The target was a carrier domain-containing protein from Streptomycetaceae. Its binding site was a mostly helical surface with an adjoining loop, hydrophobic in the middle and bordered by acidic side chains.

Target sequence: MTQHNATEIDRIVLDYLASHSTDSEPAREEDLFETGRVNSLFAIQLMSFLESRFGVEVDVDDLNLRNFASIAKITDFVQRKQLEADPA

Starting minibinder, 93 residues: PTAKEAEEIVYFLVYFSVYLAGKARNQLEQNGRISEHMWKKMISLFKLIISTIEKIQREGTYPEELERLMNNLIKLYKKLLKETKRRYKQSIN

Predicted structure:
């Protein structure tokens, strides 16, 4: 029961983004880098948050900006990493 | 990738290396040593940074300033990789 469903992860990530901006909430599929909501430095802060909040580890193999380019992709990433953290 | 995309990829990896170095420093402060997992992660990361920048340079042509930055980063991370491998060997002996 330590894993979150996609809706829960979406909300947690959206709340984090809102705490760092007064911009309107992005659409789930909106490209956060192309629209300027996220840059590379903020992506690192986001990854630190994800590691702490969800108990996951961002590995070298995970270092692709596409993993963090939208709410949908961030949520997919977290779900995948949670499965890796609890393989059995 | 475009020049903008290349910069974002490069900065992302560089910033992650700083983040990881900070975690390694925290391990050293808290535990008196850096874990084998962390040593291997740093080595893997530095290799990834070098290969990613080299791949970007093969796939496109970029403004002189960006090419110079990429060349300097390759030199830096090759030096960091060599030093990190040496220190890791010392840590297991």
């Amino acid at each position: 029961m330590t894993q979150h469903n996609a809706t829960e992860i979406d909300r947690i990530v959206l709340d984090y983004l809102a705490s760092h901006s007064t911009d309107s909430e992005p659409a789930r599929e909106e490209d956060l880098f192309e629209t300027g909501r996220v840059n590379s430095l903020f992506a690192i802060q986001l990854m630190s948050f994800l590691e702490s909040r969800f108990g996951v580890e961002v590995d070298v193999d995970d270092l692709n900006l596409r993993n963090f380019a939208s709410i949908a992709k961030i949520t997919d990433f977290v779900q995948r990493k949670q499965l890796e953290a609890d393989p059995a | 990738p475009t020049a903008k995309e290349a910069e974002e990829i490069v900065y992302f990896l560089v910033y992650f290396s700083v983040y990881l170095a900070g975690k390694a420093r925290n391990q050293l402060e808290q535990n008196g040593r850096i874990s084998e997992h962390m040593w291997k992660k740093m080595i893997s990361l530095f290799k990834l940074i070098i290969s990613t920048i080299e791949k970007i340079q093969r796939e496109g042509t970029y403004p002189e300033e960006l090419e110079r930055l990429m060349n300097n980063l390759i030199k830096l991370y090759k030096k960091l990789l060599k030093e990190t491998k040496r220190r890791y060997k010392q840590s297991i002996n």

The binder's first helix laid aromatic side chains against target residues including Ile44, Met47 and Leu63, while its second helix met the stretch from Glu57 to Leu63. All structures here were computed, and every verdict on binding was a prediction from the modeled interface, not a measurement. Each mutant was made from, and compared with, the best design up to that point, called the baseline.

## Mutant 1: position 12

With aspartate in place of Phe12, the binder ranked far lower. The phenylalanine, on the first helix, had nestled among the target's Ala43, Ile44, Met47, Leu63, Leu65 and Phe68, and the model could not place the mutant with confidence. A short, charged side chain probably left this hydrophobic pocket unfilled and was costly to remove from water.

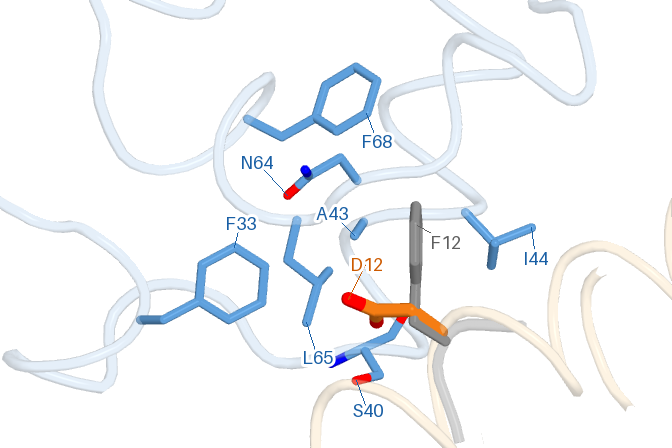
Aspartate (orange) in place of Phe12 (gray), laid onto the baseline's pose, with target residues in blue, including Ala43, Ile44, Leu65 and Phe68. Only one of the repeated predictions is pictured each time, with dashes for its possible hydrogen bonds; the text follows the consensus of the predictions, so the two can differ.

## Mutant 2: position 5

Tyrosine in place of Glu5 left the ranking about the same. The glutamate, early in the first helix, had sat near the like charge of the target's Glu34, whereas the tyrosine rested against target Leu65. Trading a possible repulsion for a hydrophobic contact looked helpful, and the contacts did not explain the lack of gain. The swap was not kept.

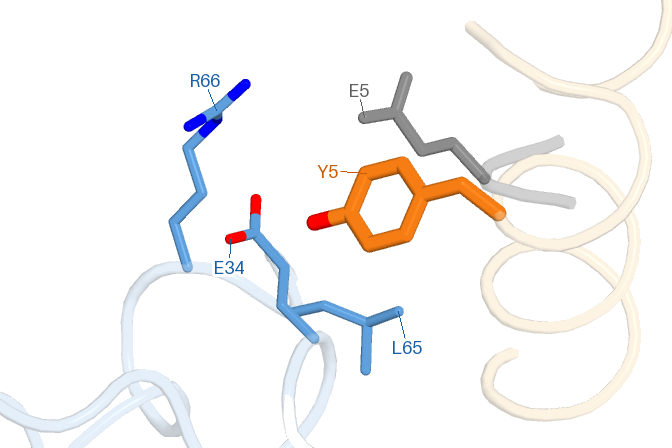
Tyrosine in place of Glu5, with the target's Glu34, Leu65 and Arg66.

## Mutant 3: positions 12 and 16

Tryptophan in place of Phe12, together with tyrosine in place of Phe16, made binding far less likely, by the model. The two phenylalanines had shared the hydrophobic center, with Phe16 against the target's Ile44, Met47, Val58 and Leu63. No reliable pose emerged for the mutant. Both replacements were aromatic, so extra bulk or polarity may have spoiled the fit, but this pair alone could not show which swap was responsible.

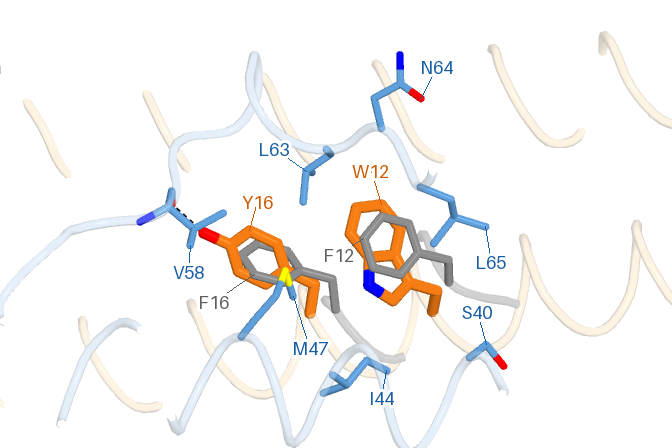
Tryptophan in place of Phe12 and tyrosine in place of Phe16, near the target's Ile44, Met47, Val58, Leu63 and Leu65.

## Mutant 4: positions 16 and 37

A mutant with alanine in place of Phe16 and glutamate in place of His37 ranked lower. Of the ring's former target partners, alanine reached only Leu63. On the second helix, His37 had leaned on and hydrogen-bonded to target Glu57, while the glutamate found no lasting partner. Other contacts shifted too: binder Tyr19 took over target Met47 from Phe12, and binder Lys41 lost its hydrogen bond to the target backbone. Lost packing, an acid near the acidic loop, or both could have caused the drop.

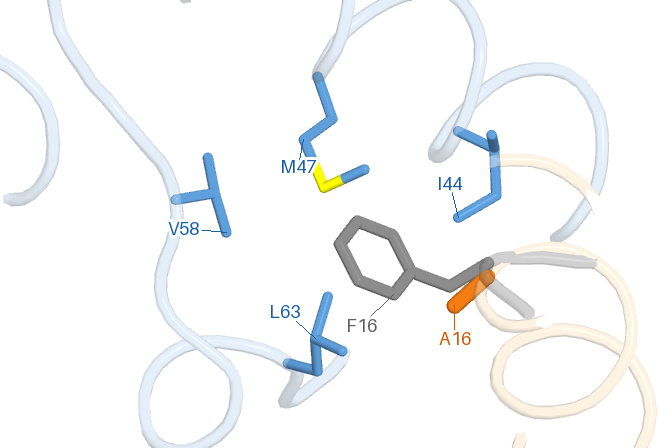
Alanine in place of Phe16, with the target's Ile44, Met47, Val58 and Leu63.

## Mutant 5: position 48

Phenylalanine in place of Leu48 ranked higher and became the baseline. From the second helix, both old and new side chains lay against the target's Val60 and Leu63. Since the partners were unchanged, the larger, flatter ring may simply have covered this hydrophobic patch better.

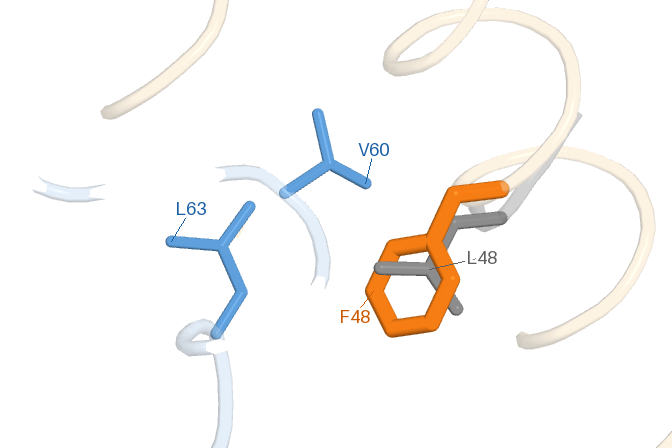
Phenylalanine in place of Leu48, beside the target's Val60 and Leu63.

## Mutant 6: position 8

Arginine in place of Glu8 made the design more likely to bind, by the model, and was carried forward. This first-helix position kept its backbone hydrogen bond to target Ser40, and gained a salt bridge with Glu34 and packing against Phe33 and Leu65. Arginine seemed to suit a spot where an acid adjoined nonpolar surface, offering a charged tip to one and a long stem to the other. The gain came even though binder Glu5 again lay near target Glu34.

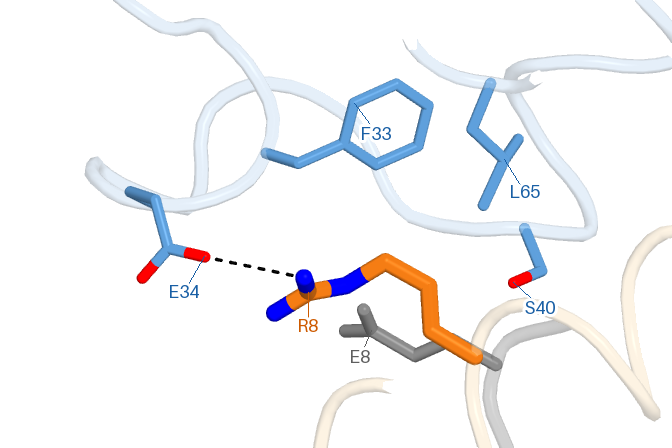
Arginine in place of Glu8, with the target's Phe33, Glu34, Ser40 and Leu65.

## Mutant 7: position 45

The design ranked lower with isoleucine in place of Leu45. The leucine had only grazed the target's Val60 and Leu63, and isoleucine pressed on both, so the contacts did not account for the result. Isoleucine branches next to the backbone and may have sat less comfortably in the second helix.

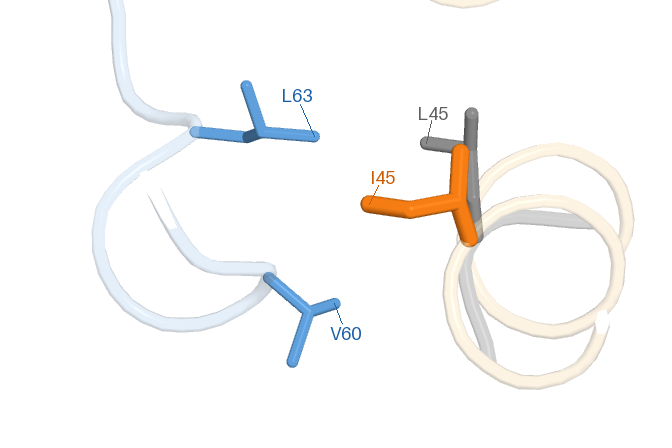
Isoleucine in place of Leu45, next to the target's Val60 and Leu63.

## Mutant 8: positions 44 and 80

Lysine in place of Ser44 and lysine in place of Leu80 together ranked higher, and both entered the baseline. Serine had scarcely reached target Val60, whereas Lys44 lay along it and formed a salt bridge with target Asp61. Position 80, on the third helix, had no consistent target contact before or after. Lys44 therefore offered the more visible explanation, but neither swap was tested alone.

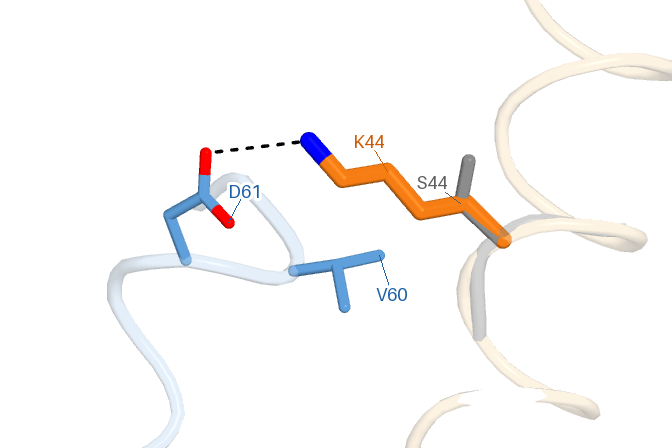
Lysine in place of Ser44, with the target's Val60 and Asp61.

## Mutant 9: position 8

With lysine in place of Arg8, the model judged binding less likely. The backbone hydrogen bond to target Ser40 survived, but the salt bridge to Glu34 and the packing on Phe33 and Leu65 disappeared. A contact gained between binder Phe16 and target Val58 did not compensate. Positive charge alone was apparently not enough without arginine's reach and broad guanidinium group.

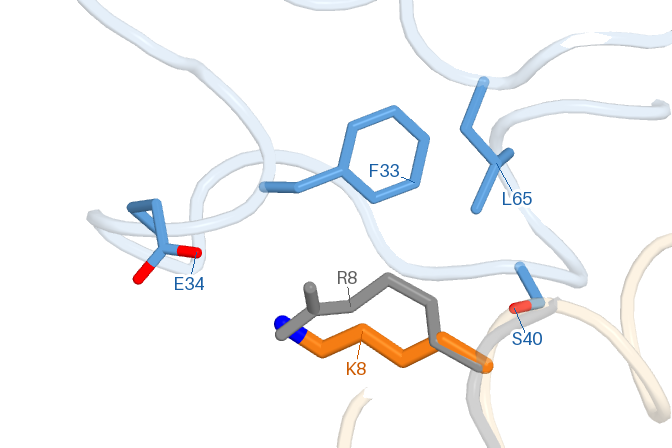
Lysine in place of Arg8, near the target's Phe33, Glu34, Ser40 and Leu65.

## Mutant 10: positions 5 and 16

Combining aspartate in place of Glu5 with leucine in place of Phe16 sent the design far lower in the ranking. Glu5 had been near target Glu34, and Phe16 had covered Ile44, Met47 and Leu63, but the mutant's position on the target was uncertain. Losing the central ring seemed the likelier cause, since position 5 had tolerated tyrosine, though the two effects were not separated.

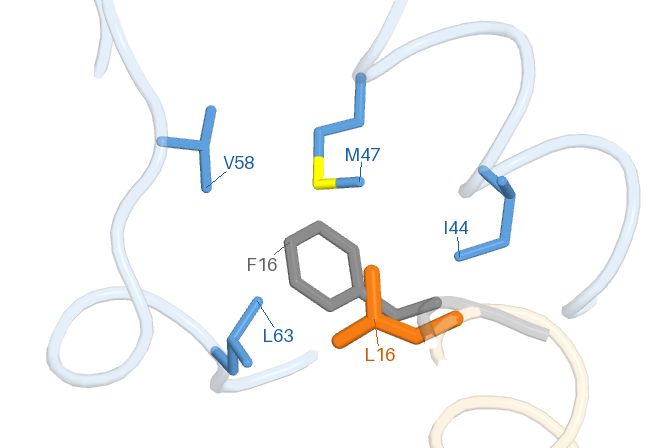
Leucine in place of Phe16, with the target's Ile44, Met47, Val58 and Leu63.

## Mutant 11: positions 8 and 16

Methionine in place of Arg8, paired with aspartate in place of Phe16, ranked far lower. The model found no convincing arrangement for the complex. Methionine had no charge to maintain the salt bridge with target Glu34, and aspartate would have brought a charge against the nonpolar Ile44, Met47 and Leu63. Either swap could have contributed.

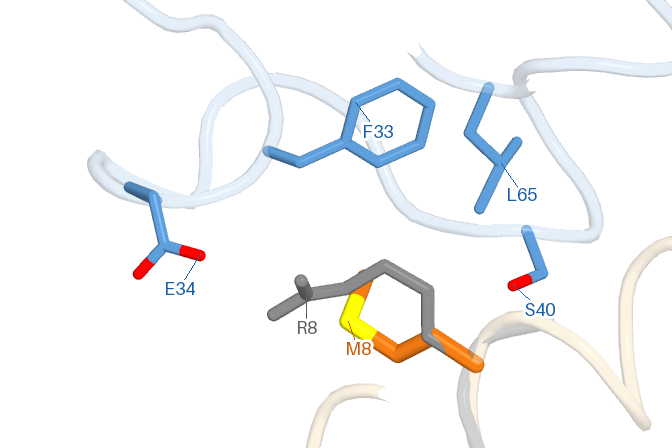
Methionine in place of Arg8, laid onto the baseline's pose, with the target's Phe33, Glu34, Ser40 and Leu65.

## Mutant 12: position 9

Threonine in place of Ile9 made little difference to the ranking and was not adopted. Both side chains merely brushed target Leu65, and elsewhere binder Phe16 picked up target Val58. This first-helix position was probably peripheral enough to accept a smaller, more polar residue.

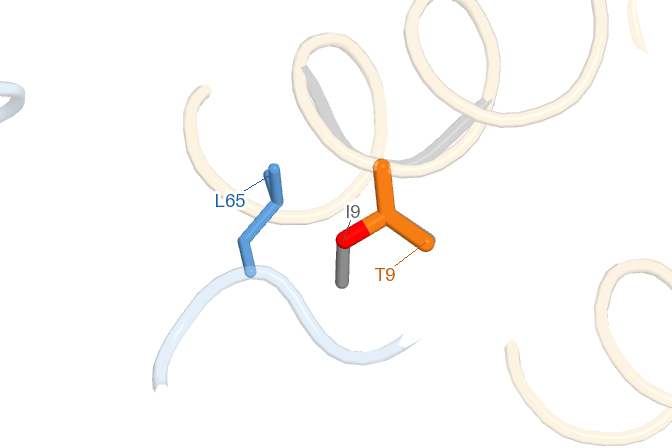
Threonine in place of Ile9, beside the target's Leu65.

## Mutant 13: position 12

By the model, a binder with glutamine in place of Phe12 was far less likely to bind. Without the ring that had filled the target's pocket around Met47, Leu65 and Phe68, it had no dependable pose. Glutamine is neutral, which suggested that the earlier trouble with aspartate went beyond charge, and that the pocket needed a hydrophobic group of suitable shape.

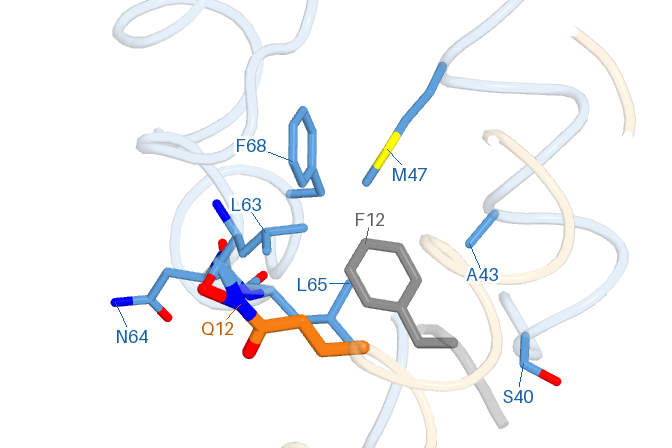
Glutamine in place of Phe12, with the target's Ala43, Met47, Leu63, Leu65 and Phe68.

## Mutant 14: position 45

Glutamate in place of Leu45 ranked far lower. In this baseline the leucine rested on target Val60, which glutamate hardly reached. Target Met47 also lost its contact with binder Phe12 and met Tyr19 instead. An acid was probably unwelcome beside a nonpolar residue in an already acidic stretch, and it may have disturbed the central packing.

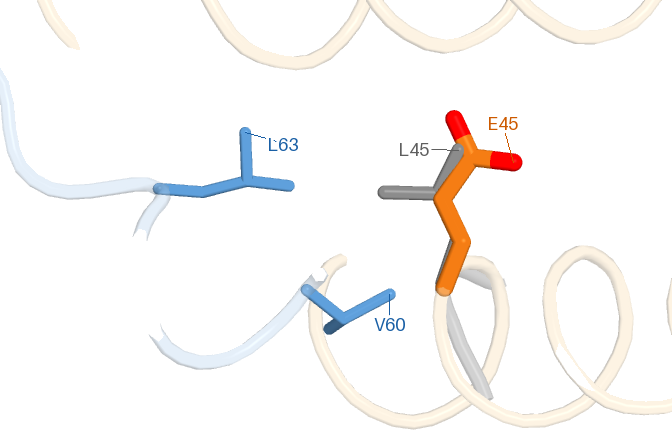
Glutamate in place of Leu45, near the target's Val60 and Leu63.

## Mutant 15: positions 8 and 23

With tyrosine in place of both Arg8 and Lys23, the mutant ranked far lower. Tyr8 kept the backbone hydrogen bond to target Ser40, packed against Phe33, Asn39 and Leu65, and hydrogen-bonded to the backbone of Val38, but the salt bridge to Glu34 was gone. Tyr23 only skimmed target Glu51, the lysine's former salt-bridge partner. Losing charge pairing toward both ends of the first helix plausibly outweighed the new contacts, although each swap's share was unknown.

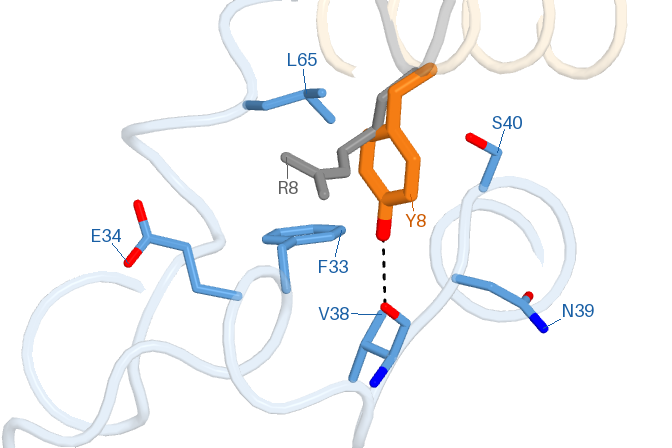
Tyrosine in place of Arg8, with the target's Phe33, Glu34, Val38, Asn39, Ser40 and Leu65.

## Mutant 16: positions 16 and 46

Tyrosine in place of Phe16, along with histidine in place of Phe46, ranked about level with the baseline, and neither was kept. Tyr16 preserved the packing on the target's Ile44, Met47 and Leu63 and added a hydrogen bond to the backbone of Val58. Binder position 46 made no steady contact with the target in either form. Tyrosine thus appeared acceptable at position 16, pointing to tryptophan as the likelier problem in mutant 3, although the backgrounds differed.

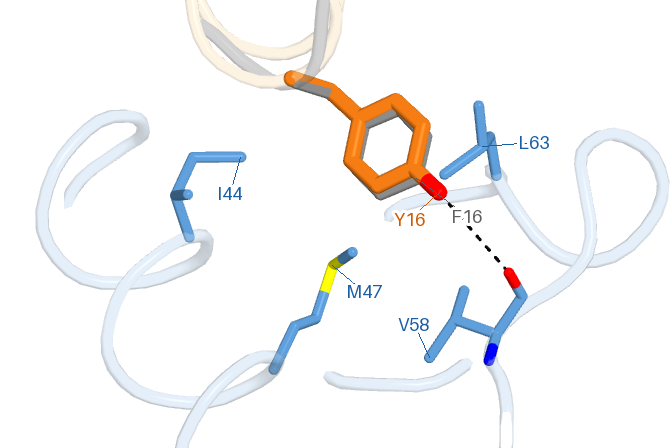
Tyrosine in place of Phe16, with the target's Ile44, Met47, Val58 and Leu63.

## Mutant 17: position 41

Alanine in place of Lys41 left the design far less likely to bind, by the model. The lysine had held the target's loop through a salt bridge with Glu57 and a hydrogen bond to the backbone of Val58. Alanine made only glancing contact with target Val60, and binder His37 stopped packing against Glu57. Lys41 therefore appeared to anchor the second helix to the loop.

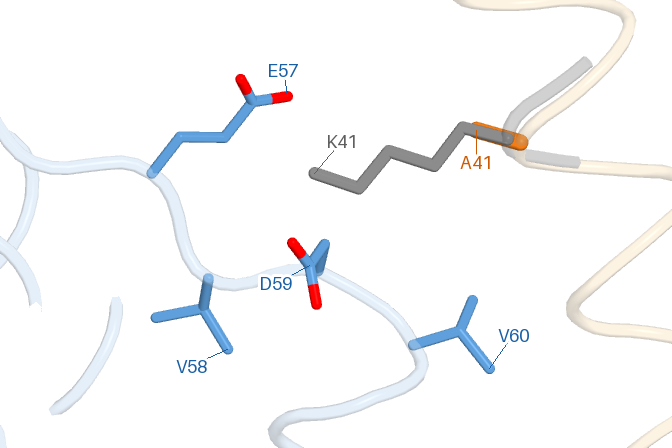
Alanine in place of Lys41, with the target's Glu57, Val58, Asp59 and Val60.

## The resulting design

The best design was mutant 8, which ranked far higher than the start and had a confidently predicted interface. It carried arginine in place of Glu8, lysine in place of Ser44, phenylalanine in place of Leu48 and lysine in place of Leu80.

Final sequence: PTAKEAERIVYFLVYFSVYLAGKARNQLEQNGRISEHMWKKMIKLFKFIISTIEKIQREGTYPEELERLMNNLIKLYKKKLKETKRRYKQSIN

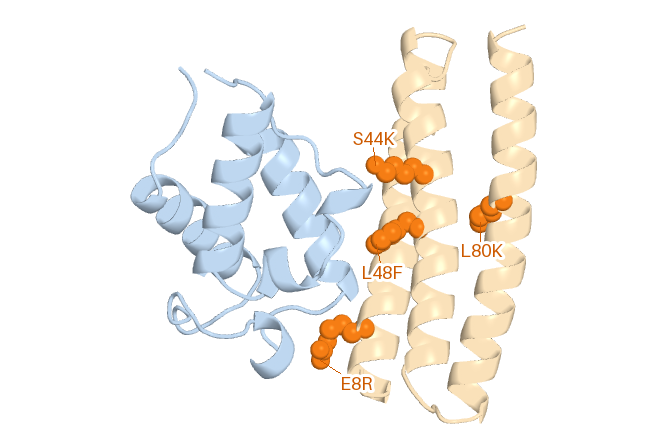
The whole final complex, with the target in pale blue, the binder in pale orange and the side chains that differ from the start as orange spheres.

The predictions favored a hydrophobic, largely aromatic center on the binder. Phe12 filled the main pocket, and position 16 did best with phenylalanine or tyrosine. Near target Val60, phenylalanine was preferred to leucine at binder position 48, and leucine to isoleucine or glutamate at 45. The binder's Leu13, Tyr15 and Tyr19 also lined the interface but were never varied.

Around that center, the predictions favored long, positive side chains facing the target's acids. The clearest cases were binder Arg8 with target Glu34, where even lysine fell short, and binder Lys41 with target Glu57. Support for the binder's Lys23, His37 and Lys44, facing Glu51, Glu57 and Asp61 respectively, came only from paired swaps. Positions 5 and 9 each tolerated a change without gain. The things to avoid, by the model, were polar residues and probably tryptophan at 12, probably any loss of the ring at 16, an acid at 45, and removal of the salt bridges around the rim.